The target is a DUF7674 domain-containing protein from Bacillota.

Target sequence: MKYCNLSKELIICIPELRTIYEQELELWDGEDPGAHNIFGDVLNPFLIQELRKNIKGELLERIFEFLEKMATSNDVLVKEVLGCTVLERIGDDKAILKKAEKYMKKETKKISEEIENGWRK

Starting nanobody (VHH) binder, numbered sequentially along the chain: DVQLVESGGGLVQPGGSLRLSCAASGFSVIYFILGWFRQAPGKEREFIGTIQFLSGETWYAVSEKGRFTISRDNSKNTLYLQMNSLRPEDTAVYYCARARDPNGREGPDYWGQGTLVTVSS

This is the structural model for those sequences.
């Protein structure tokens, strides 16, 4: 999984995002928004809403499987999007975070915990 | 303990240049978006731009005209703002902040103390 393909891979794996993704691209008037903006504006609201529903299902499992592929990527820029944009945002609401933790796999959970604890000395 | 410490502010003549620094500590900078804001006397805080530390990708306010450049030094966990061709209207307190989105649409979760820049003859 490479940073340059990250947004396209997201839509391939989670096609339910396509309408929101196309609406986001319109705001950018033909320019590339970049992965941080796509994940922040497209994935995050959708994921948070799905977590609020708390309906156990294939969709949330697919989303968190994708996040774990990001977490295990050799491309540190992919991990930057996961941490800075996705996991940091999920942590804003502790109820949402608690629901998300049920789906997080090993490396996603490790990064989430690091973000929530901050850097301690 | 999250800390953002700005430095480099001061008095500068119109047309001059100034480089601001922001030292970040207490968190893993690669999992957060950092940015610069400013507040002129009697005005609201104004978004300048953000940077992702590993990718180096930057985003600037639409109103920004290319006189300001954001950069970073990963080895020092330090964010920079290079300001050129300064004008009296650039007089403001400049804040380093831990942003929540690349576009500065949501308020940051941590602010530095700020550093005063005065542009005056």
């Amino acid at each position: 999984m490479k940073y340059c393909n990250l947004s396209k891979e997201l839509i391939i794996c989670i096609p339910e995002l396509r309408t929101i993704y196309e609406q986001e691209l319109e705001l950018w008037d033909g320019e590339d928004p970049g992965a941080h903006n796509i994940f922040g504006d497209v994935l995050n609201p959708f994921l948070i809403q799905e977590l609020r529903k708390n309906i156990k299902g294939e969709l949330l499992e697919r989303i968190f499987e994708f996040l774990e592929k990001m977490a295990t990527s050799n491309d540190v820029l992919v991990k930057e999007v996961l941490g800075c944009t996705v996991l940091e945002r999920i942590g804003d609401d502790k109820a949402i975070l608690k629901k998300a933790e049920k789906y997080m796999k090993k490396e996603t959970k490790k990064i989430s915990e690091e973000i929530e604890n901050g850097w301690r000395k | 303990d999250v800390q953002l410490v700005e430095s480099g502010g001061g008095l500068v003549q119109p047309g001059g240049s100034l480089r601001l620094s922001c030292a970040a500590s207490g968190f893993s900078v690669i999992y957060f978006i950092l940015g610069w804001f400013r507040q002129a006397p009697g005005k609201e805080r104004e978004f300048i731009g953000t940077i992702q530390f590993l990718s180096g990708e930057t985003w600037y306010a639409v109103s920004e005209k290319g006189r300001f450049t954001i950069s970073r030094d990963n080895s020092k966990n330090t964010l920079y703002l290079q300001m050129n061709s300064l004008r009296p209207e650039d007089t403001a307190v400049y804040y380093c902040a831990r942003a929540r989105d690349p576009n500065g649409r949501e308020g940051p979760d941590y602010w530095g103390q700020g550093t005063l820049v005065t542009v005056s003859s």

All structures and outcomes described here are computed predictions that have not been checked by measurement.

## Mutant 1: Phe32Ser

Phe32Ser removes an aromatic ring in the binder's CDR1 that rests against target Glu88 and Ile115. The replacement is predicted to make the nanobody bind far better than the starting design, and this mutant becomes the baseline, the design on which further replacements are made and judged.

Ser32 only grazes target Cys84, but the whole binder shifts. Its Val2 and Phe27 now meet target Trp119, and its Ser28 trades a hydrogen bond to target Glu114 for packing against Ile115. Binder Gln52 stops packing against target His36, and binder Phe53 loses a backbone hydrogen bond to target Glu80. Since serine contributes so little directly, the likely explanation is that the bulky ring keeps the binder from seating well.

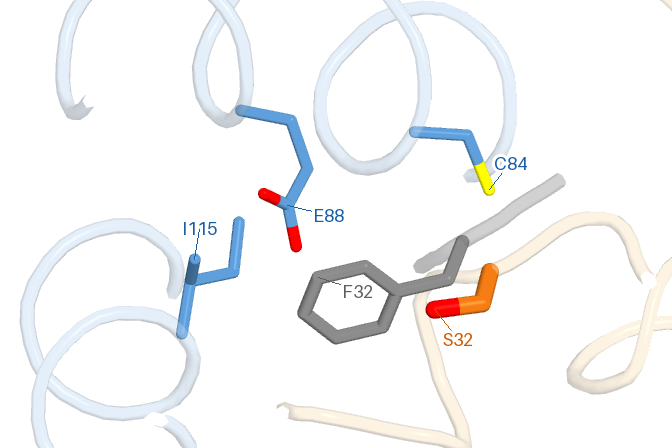
Phe32Ser, with the old side chain in gray, the new one in orange, and target Cys84, Glu88 and Ile115 in blue. Only one of the repeated predictions is pictured each time, with dashes for its possible hydrogen bonds; the text counts only contacts that most of the models share.

## Mutant 2: Gly26Leu

Gly26Leu adds a side chain to a CDR1 position that lightly brushes target Gly118, Trp119 and Lys121. Relative to the baseline, predicted binding is essentially unchanged, and the replacement is not kept.

Leu26 finds no lasting partner. Nearby, binder Phe27 gains contact with target Gly118, and binder Val29 and Ser32 with target Trp119, while binder Ser28 leaves target Ile115. These small rearrangements appear to cancel out.

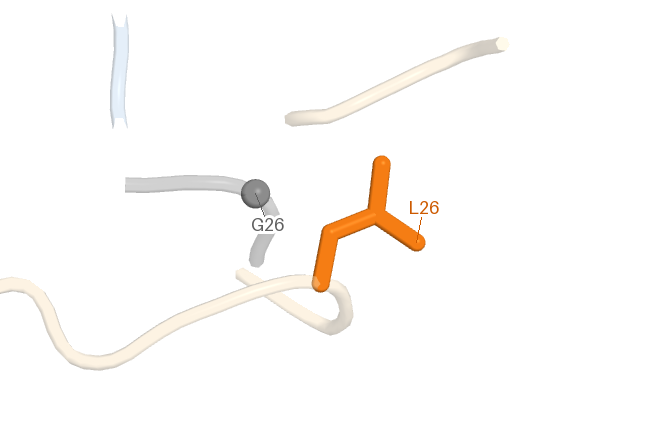
Gly26Leu, with the old binder laid onto the new pose and no target residue close enough to draw.

## Mutant 3: Pro102Tyr/Glu106Gly

Pro102Tyr/Glu106Gly changes two CDR3 residues: a proline that lies against target His36 and a glutamate close to the like charge of target Asp41. The pair is likely to be highly detrimental to binding, and the baseline stays as it is.

The mutant cannot be placed reliably on the target, so there are no new contacts to interpret. Removing a rigid proline and adding a flexible glycine could loosen the loop, or tyrosine may not fit. This mutant cannot separate the two replacements.

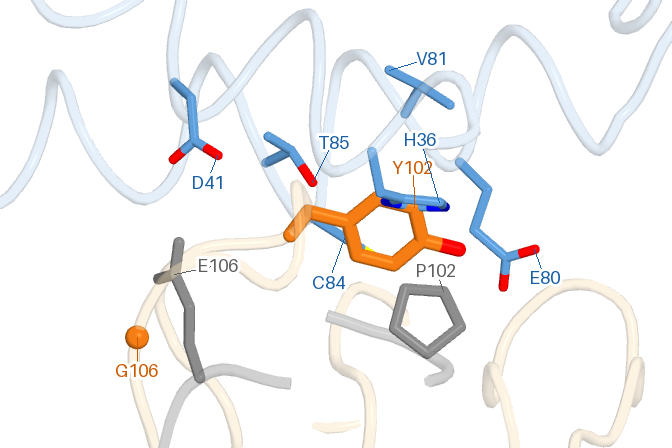
Pro102Tyr/Glu106Gly laid onto the earlier design's pose, with target His36, Asp41, Glu80, Val81, Cys84 and Thr85.

## Mutant 4: Ser28Val

Ser28Val puts a branched, nonpolar side chain in place of the CDR1 serine that touches target Ile115. In predicted binding it underperforms the baseline by a wide margin, so Ser28 stays.

The modelled placement is too uncertain for contacts to explain the loss. Valine lacks the hydroxyl and branches right next to the backbone, and either feature might disturb the shape of CDR1.

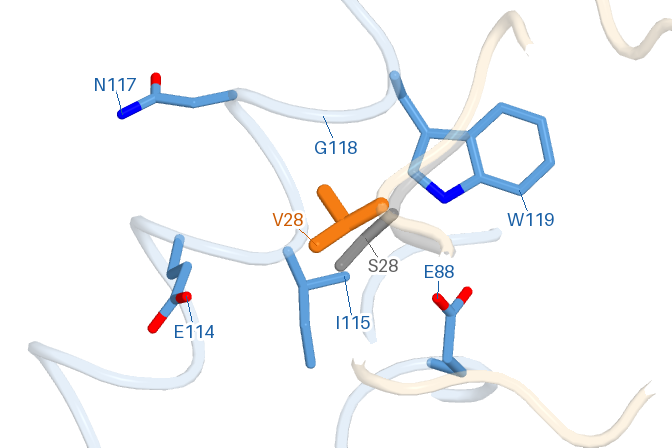
Ser28Val laid onto the earlier design's pose, with target Glu88, Glu114, Ile115, Asn117, Gly118 and Trp119.

## Mutant 5: Tyr31Trp/Gln52Leu

Tyr31Trp/Gln52Leu alters two loops. In CDR1, Tyr31 lies against target Gly83, Ile111, Glu114 and Ile115; in CDR2, Gln52 hydrogen bonds to target His36 and touches Glu80. With both replacements applied, predicted binding is enhanced, and both enter the baseline.

Trp31 keeps the packing against target Gly83, Ile111 and Ile115, reaches Lys79 and hydrogen bonds to Glu114. Leu52 gives up the glutamine's hydrogen bond and nestles against target His36, Glu80 and Cys84. In CDR3, Arg105 and Glu106 gain salt bridges to target Asp41 and Arg89, respectively. On the other hand, binder Ser28 leaves target Ile115, and binder Glu57 approaches the like charge of target Glu80.

The larger ring and the nonpolar leucine plausibly cover the target's helices more fully, though neither can be credited alone.

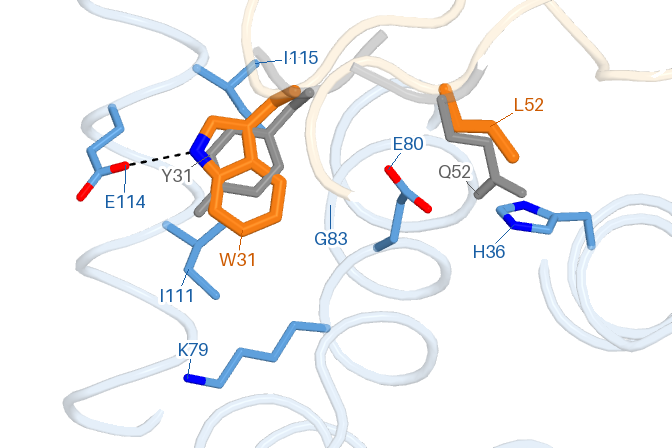
Tyr31Trp/Gln52Leu with target His36, Lys79, Glu80, Gly83, Ile111, Glu114 and Ile115.

## Mutant 6: Phe53Trp

Phe53Trp enlarges a CDR2 ring that makes only glancing contact with target Glu80. Placed in the baseline, it seems inconsequential for predicted binding and is not carried forward.

Trp53 makes the same marginal contact. The position probably offers too little access to the target for a larger ring to matter.

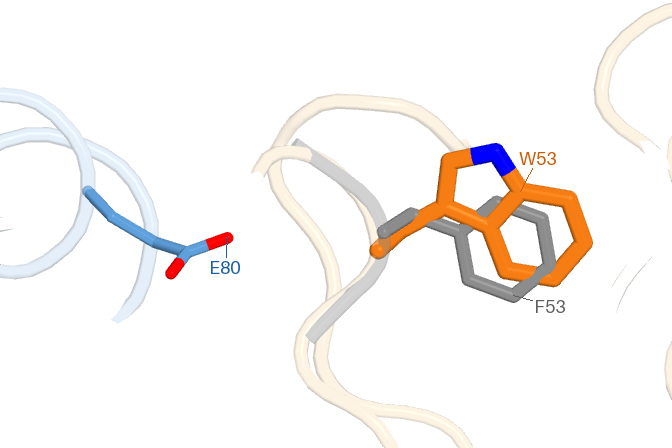
Phe53Trp beside target Glu80.

## Mutant 7: Leu54Tyr/Tyr110Ile

Leu54Tyr/Tyr110Ile touches two separate patches. Leu54 in CDR2 sits against target Val76 and Glu80 and hydrogen bonds to Glu80 through its backbone, while Tyr110 in CDR3 leans on target Trp119. Together the replacements are predicted to make the nanobody bind worse than the baseline, and neither is kept.

Both new residues retain their predecessors' contacts. Elsewhere, binder Trp31 loses target Lys79 and binder Ser28 regains target Ile115. This hints at a small change in seating, but the contacts do not clearly explain the loss or show which replacement causes it.

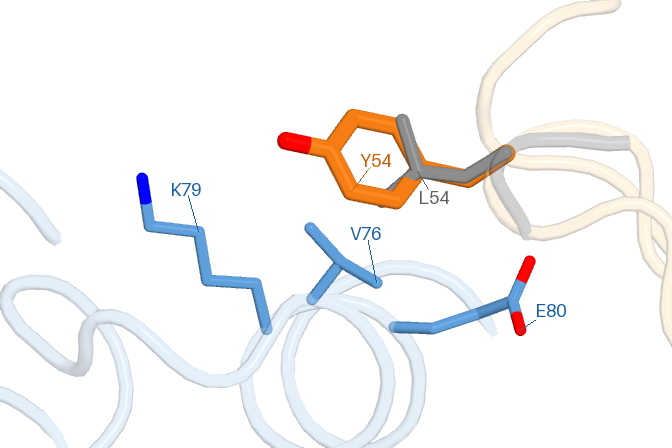
Leu54Tyr with target Val76, Lys79 and Glu80.

## Mutant 8: Ser55Ile

Ser55Ile replaces a CDR2 serine that hydrogen bonds to target Glu80 through both its backbone and its hydroxyl. Relative to the baseline, predicted binding deteriorates sharply, and the serine is retained.

Ile55 presses against target Val76, Leu77 and Glu80 but makes neither hydrogen bond. Binder Leu54 also loses its backbone bond to target Glu80, and binder Trp31 parts from target Lys79. Covering a carboxylate while removing its hydrogen bond partners is generally costly, and the added packing apparently does not compensate.

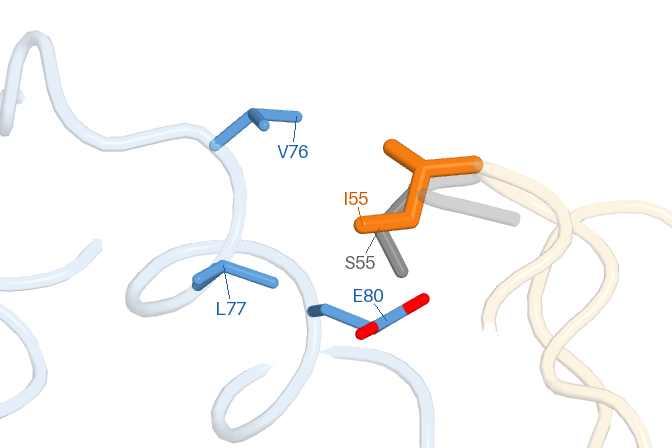
Ser55Ile with target Val76, Leu77 and Glu80.

## Mutant 9: Gly107Glu

Gly107Glu introduces an acidic side chain at a CDR3 position with no persistent target contact. It is likely beneficial for binding relative to the baseline, and it is carried forward.

Glu107 has no stable partner on the target either, so the contacts do not explain the gain. Replacing glycine might restrict the loop's flexibility, or the charge might act at a distance, but both ideas are conjecture.

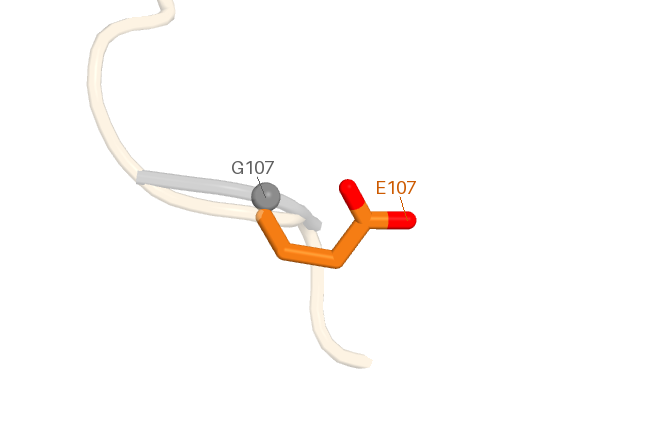
Gly107Glu, with no target residue near enough to be shown.

## Mutant 10: Leu54Asn/Ser55Arg

Leu54Asn/Ser55Arg changes both CDR2 residues that hydrogen bond to target Glu80, including the leucine that covers target Val76. In predicted binding the mutant falls far short of the baseline, and it is set aside.

No dependable bound arrangement emerges. Arginine might seem a natural partner for glutamate, but it may be too large for the place serine occupies, and asparagine offers less nonpolar surface than leucine. Either replacement, or both, could be responsible.

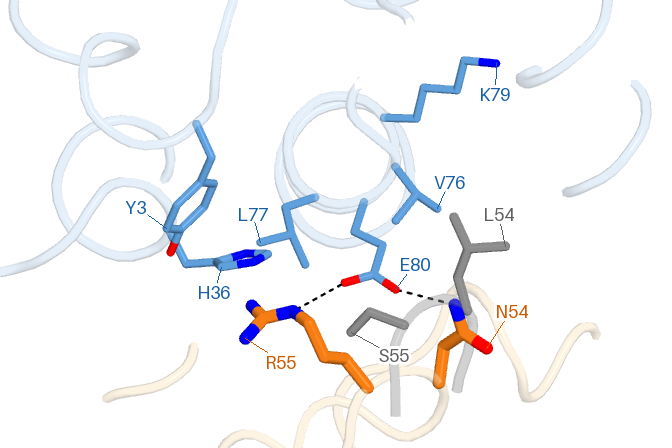
Leu54Asn/Ser55Arg with target Tyr3, His36, Val76, Leu77, Lys79 and Glu80.

## Mutant 11: Ser28Leu

Ser28Leu revisits a CDR1 serine that, in the present baseline, only skims target Glu114, Ile115 and Gly118. With it applied, binding is expected to be reduced, so the baseline is unchanged.

Leu28 rests on target Glu114, but neighboring binder Phe27 loses its backbone-to-backbone hydrogen bond with target Gly118. Taken with Ser28Val, this suggests that a small polar residue here lets CDR1 lie against the helix better than a larger nonpolar one does.

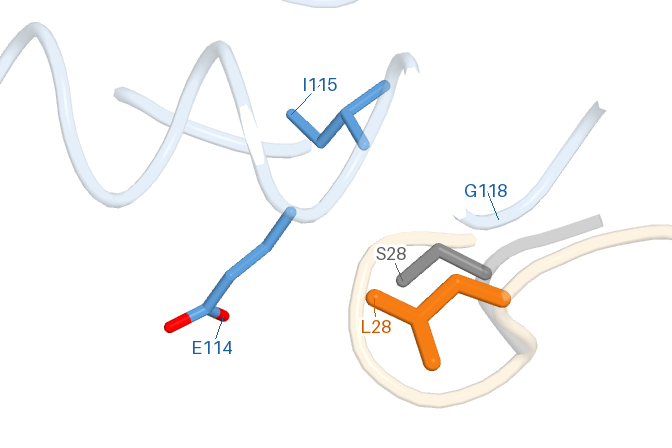
Ser28Leu with target Glu114, Ile115 and Gly118.

## Mutant 12: Trp31Tyr/Glu57Arg

Trp31Tyr/Glu57Arg restores the CDR1 tyrosine and reverses a charge in CDR2. Binder Trp31 contacts target Lys79, Gly83, Ile111 and Ile115 and hydrogen bonds to Glu114, while binder Glu57 touches target Leu77. The pair seems to make little difference to predicted binding, and the baseline keeps Trp31 and Glu57.

Tyr31 lies against target Gly83, Ile111, Glu114 and Ile115, without the hydrogen bond or the Lys79 contact. Arg57 still touches target Leu77 and adds packing and a hydrogen bond with Tyr3. Binder Leu54 picks up target Lys79 but loses its backbone bond to Glu80. The replacements may offset each other, or each may be nearly neutral.

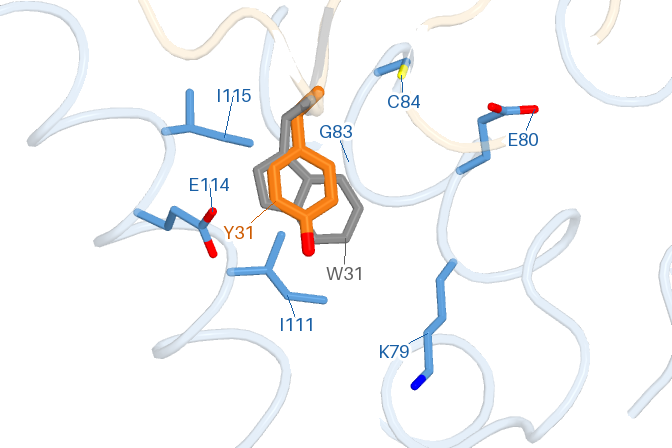
Trp31Tyr with target Lys79, Glu80, Gly83, Cys84, Ile111, Glu114 and Ile115.

## Mutant 13: Tyr110Val

Tyr110Val shortens the CDR3 side chain that leans on target Trp119. It is likely neutral for binding relative to the baseline, and it is not adopted.

Val110 makes no consistent contact with the target, so the tyrosine's packing appears dispensable, perhaps because binder Val2, Phe27 and Arg98 also meet target Trp119. This points tentatively to Leu54Tyr as the costly half of Leu54Tyr/Tyr110Ile, although that mutant has a different residue at position 110 and an earlier baseline.

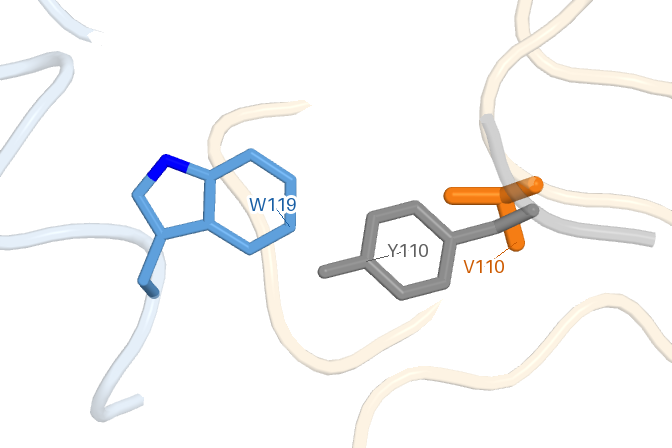
Tyr110Val beside target Trp119.

## Mutant 14: Glu106Gly

Glu106Gly, now on its own, removes a CDR3 glutamate that forms a salt bridge with target Arg89 while sitting near the negative charge of target Asp41. It underperforms the baseline in predicted binding, and the glutamate stays.

Gly106 has no lasting target contact, and the losses spread along the loop. Binder Arg100 loses its salt bridge to target Asp92, and binder Arg105 loses both its salt bridge to target Asp41 and its hydrogen bond to Asn37. The glutamate probably helps organize this network, which would outweigh any local repulsion. Its removal may also contribute to the larger drop for Pro102Tyr/Glu106Gly on an earlier baseline.

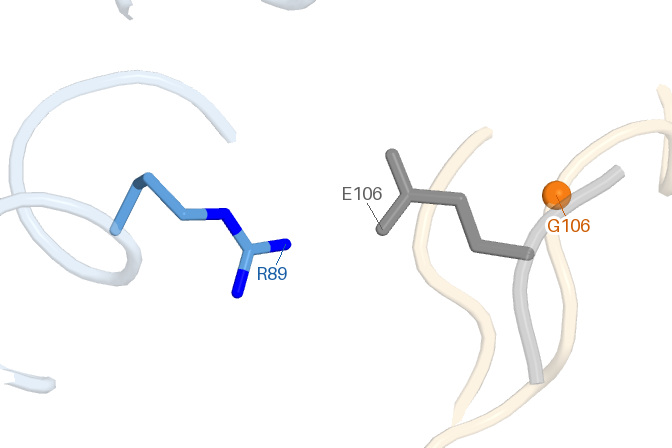
Glu106Gly beside target Arg89.

## Mutant 15: Ser55Tyr

Ser55Tyr keeps a hydroxyl at the CDR2 position that hydrogen bonds to target Glu80, but moves it to the end of a large ring. It is predicted to make the nanobody bind far worse than the baseline and is not kept.

Tyr55 lies across target Val76, Leu77 and Glu80, retaining the backbone hydrogen bond but not the side-chain one. As with Ser55Ile, binder Leu54 loses its bond to target Glu80 and binder Trp31 loses target Lys79. The site seems to need a hydroxyl close to the backbone, with little bulk around it.

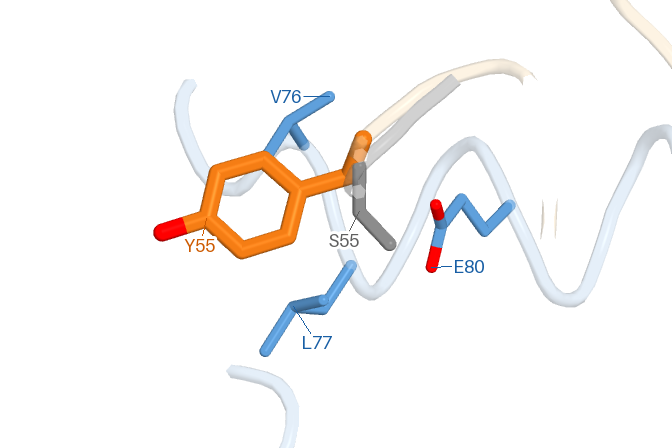
Ser55Tyr with target Val76, Leu77 and Glu80.

## The resulting design

The best design in the series is mutant 9, which carries Tyr31Trp/Phe32Ser/Gln52Leu/Gly107Glu. It is predicted to bind far better than the starting design, and its interface is modelled with confidence.

Final sequence: DVQLVESGGGLVQPGGSLRLSCAASGFSVIWSILGWFRQAPGKEREFIGTILFLSGETWYAVSEKGRFTISRDNSKNTLYLQMNSLRPEDTAVYYCARARDPNGREEPDYWGQGTLVTVSS

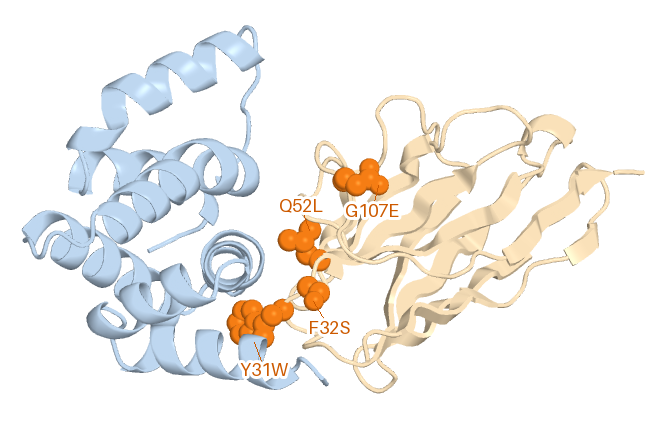
The whole final complex, with the target in pale blue, the binder in pale orange and the side chains that differ from the start as orange spheres.

## What this target wants from a binder

In CDR1, the predictions favor a large aromatic residue at position 31, against target Gly83, Ile111 and Ile115, with small residues nearby. Serine is strongly preferred to phenylalanine at 32, and it fares better than valine or leucine at 28. Trp31 helps when introduced with Leu52 in CDR2, though its own advantage over tyrosine is not established.

In CDR2, they favor preserving the hydrogen bonds from binder Leu54 and Ser55 to target Glu80. Bulk at 55 is best avoided, even when it adds packing. Leucine is the safest choice at 54, although its alternatives appear only in double mutants.

In CDR3, they favor complementary charges: binder Arg100, Arg105 and Glu106 facing target Asp92, Asp41 and Arg89, respectively. Glutamate is preferred to glycine at both 106 and 107, and nothing here supports replacing Pro102. Binder positions 26, 53 and 110 tolerate the single replacements tried, with no predicted gain.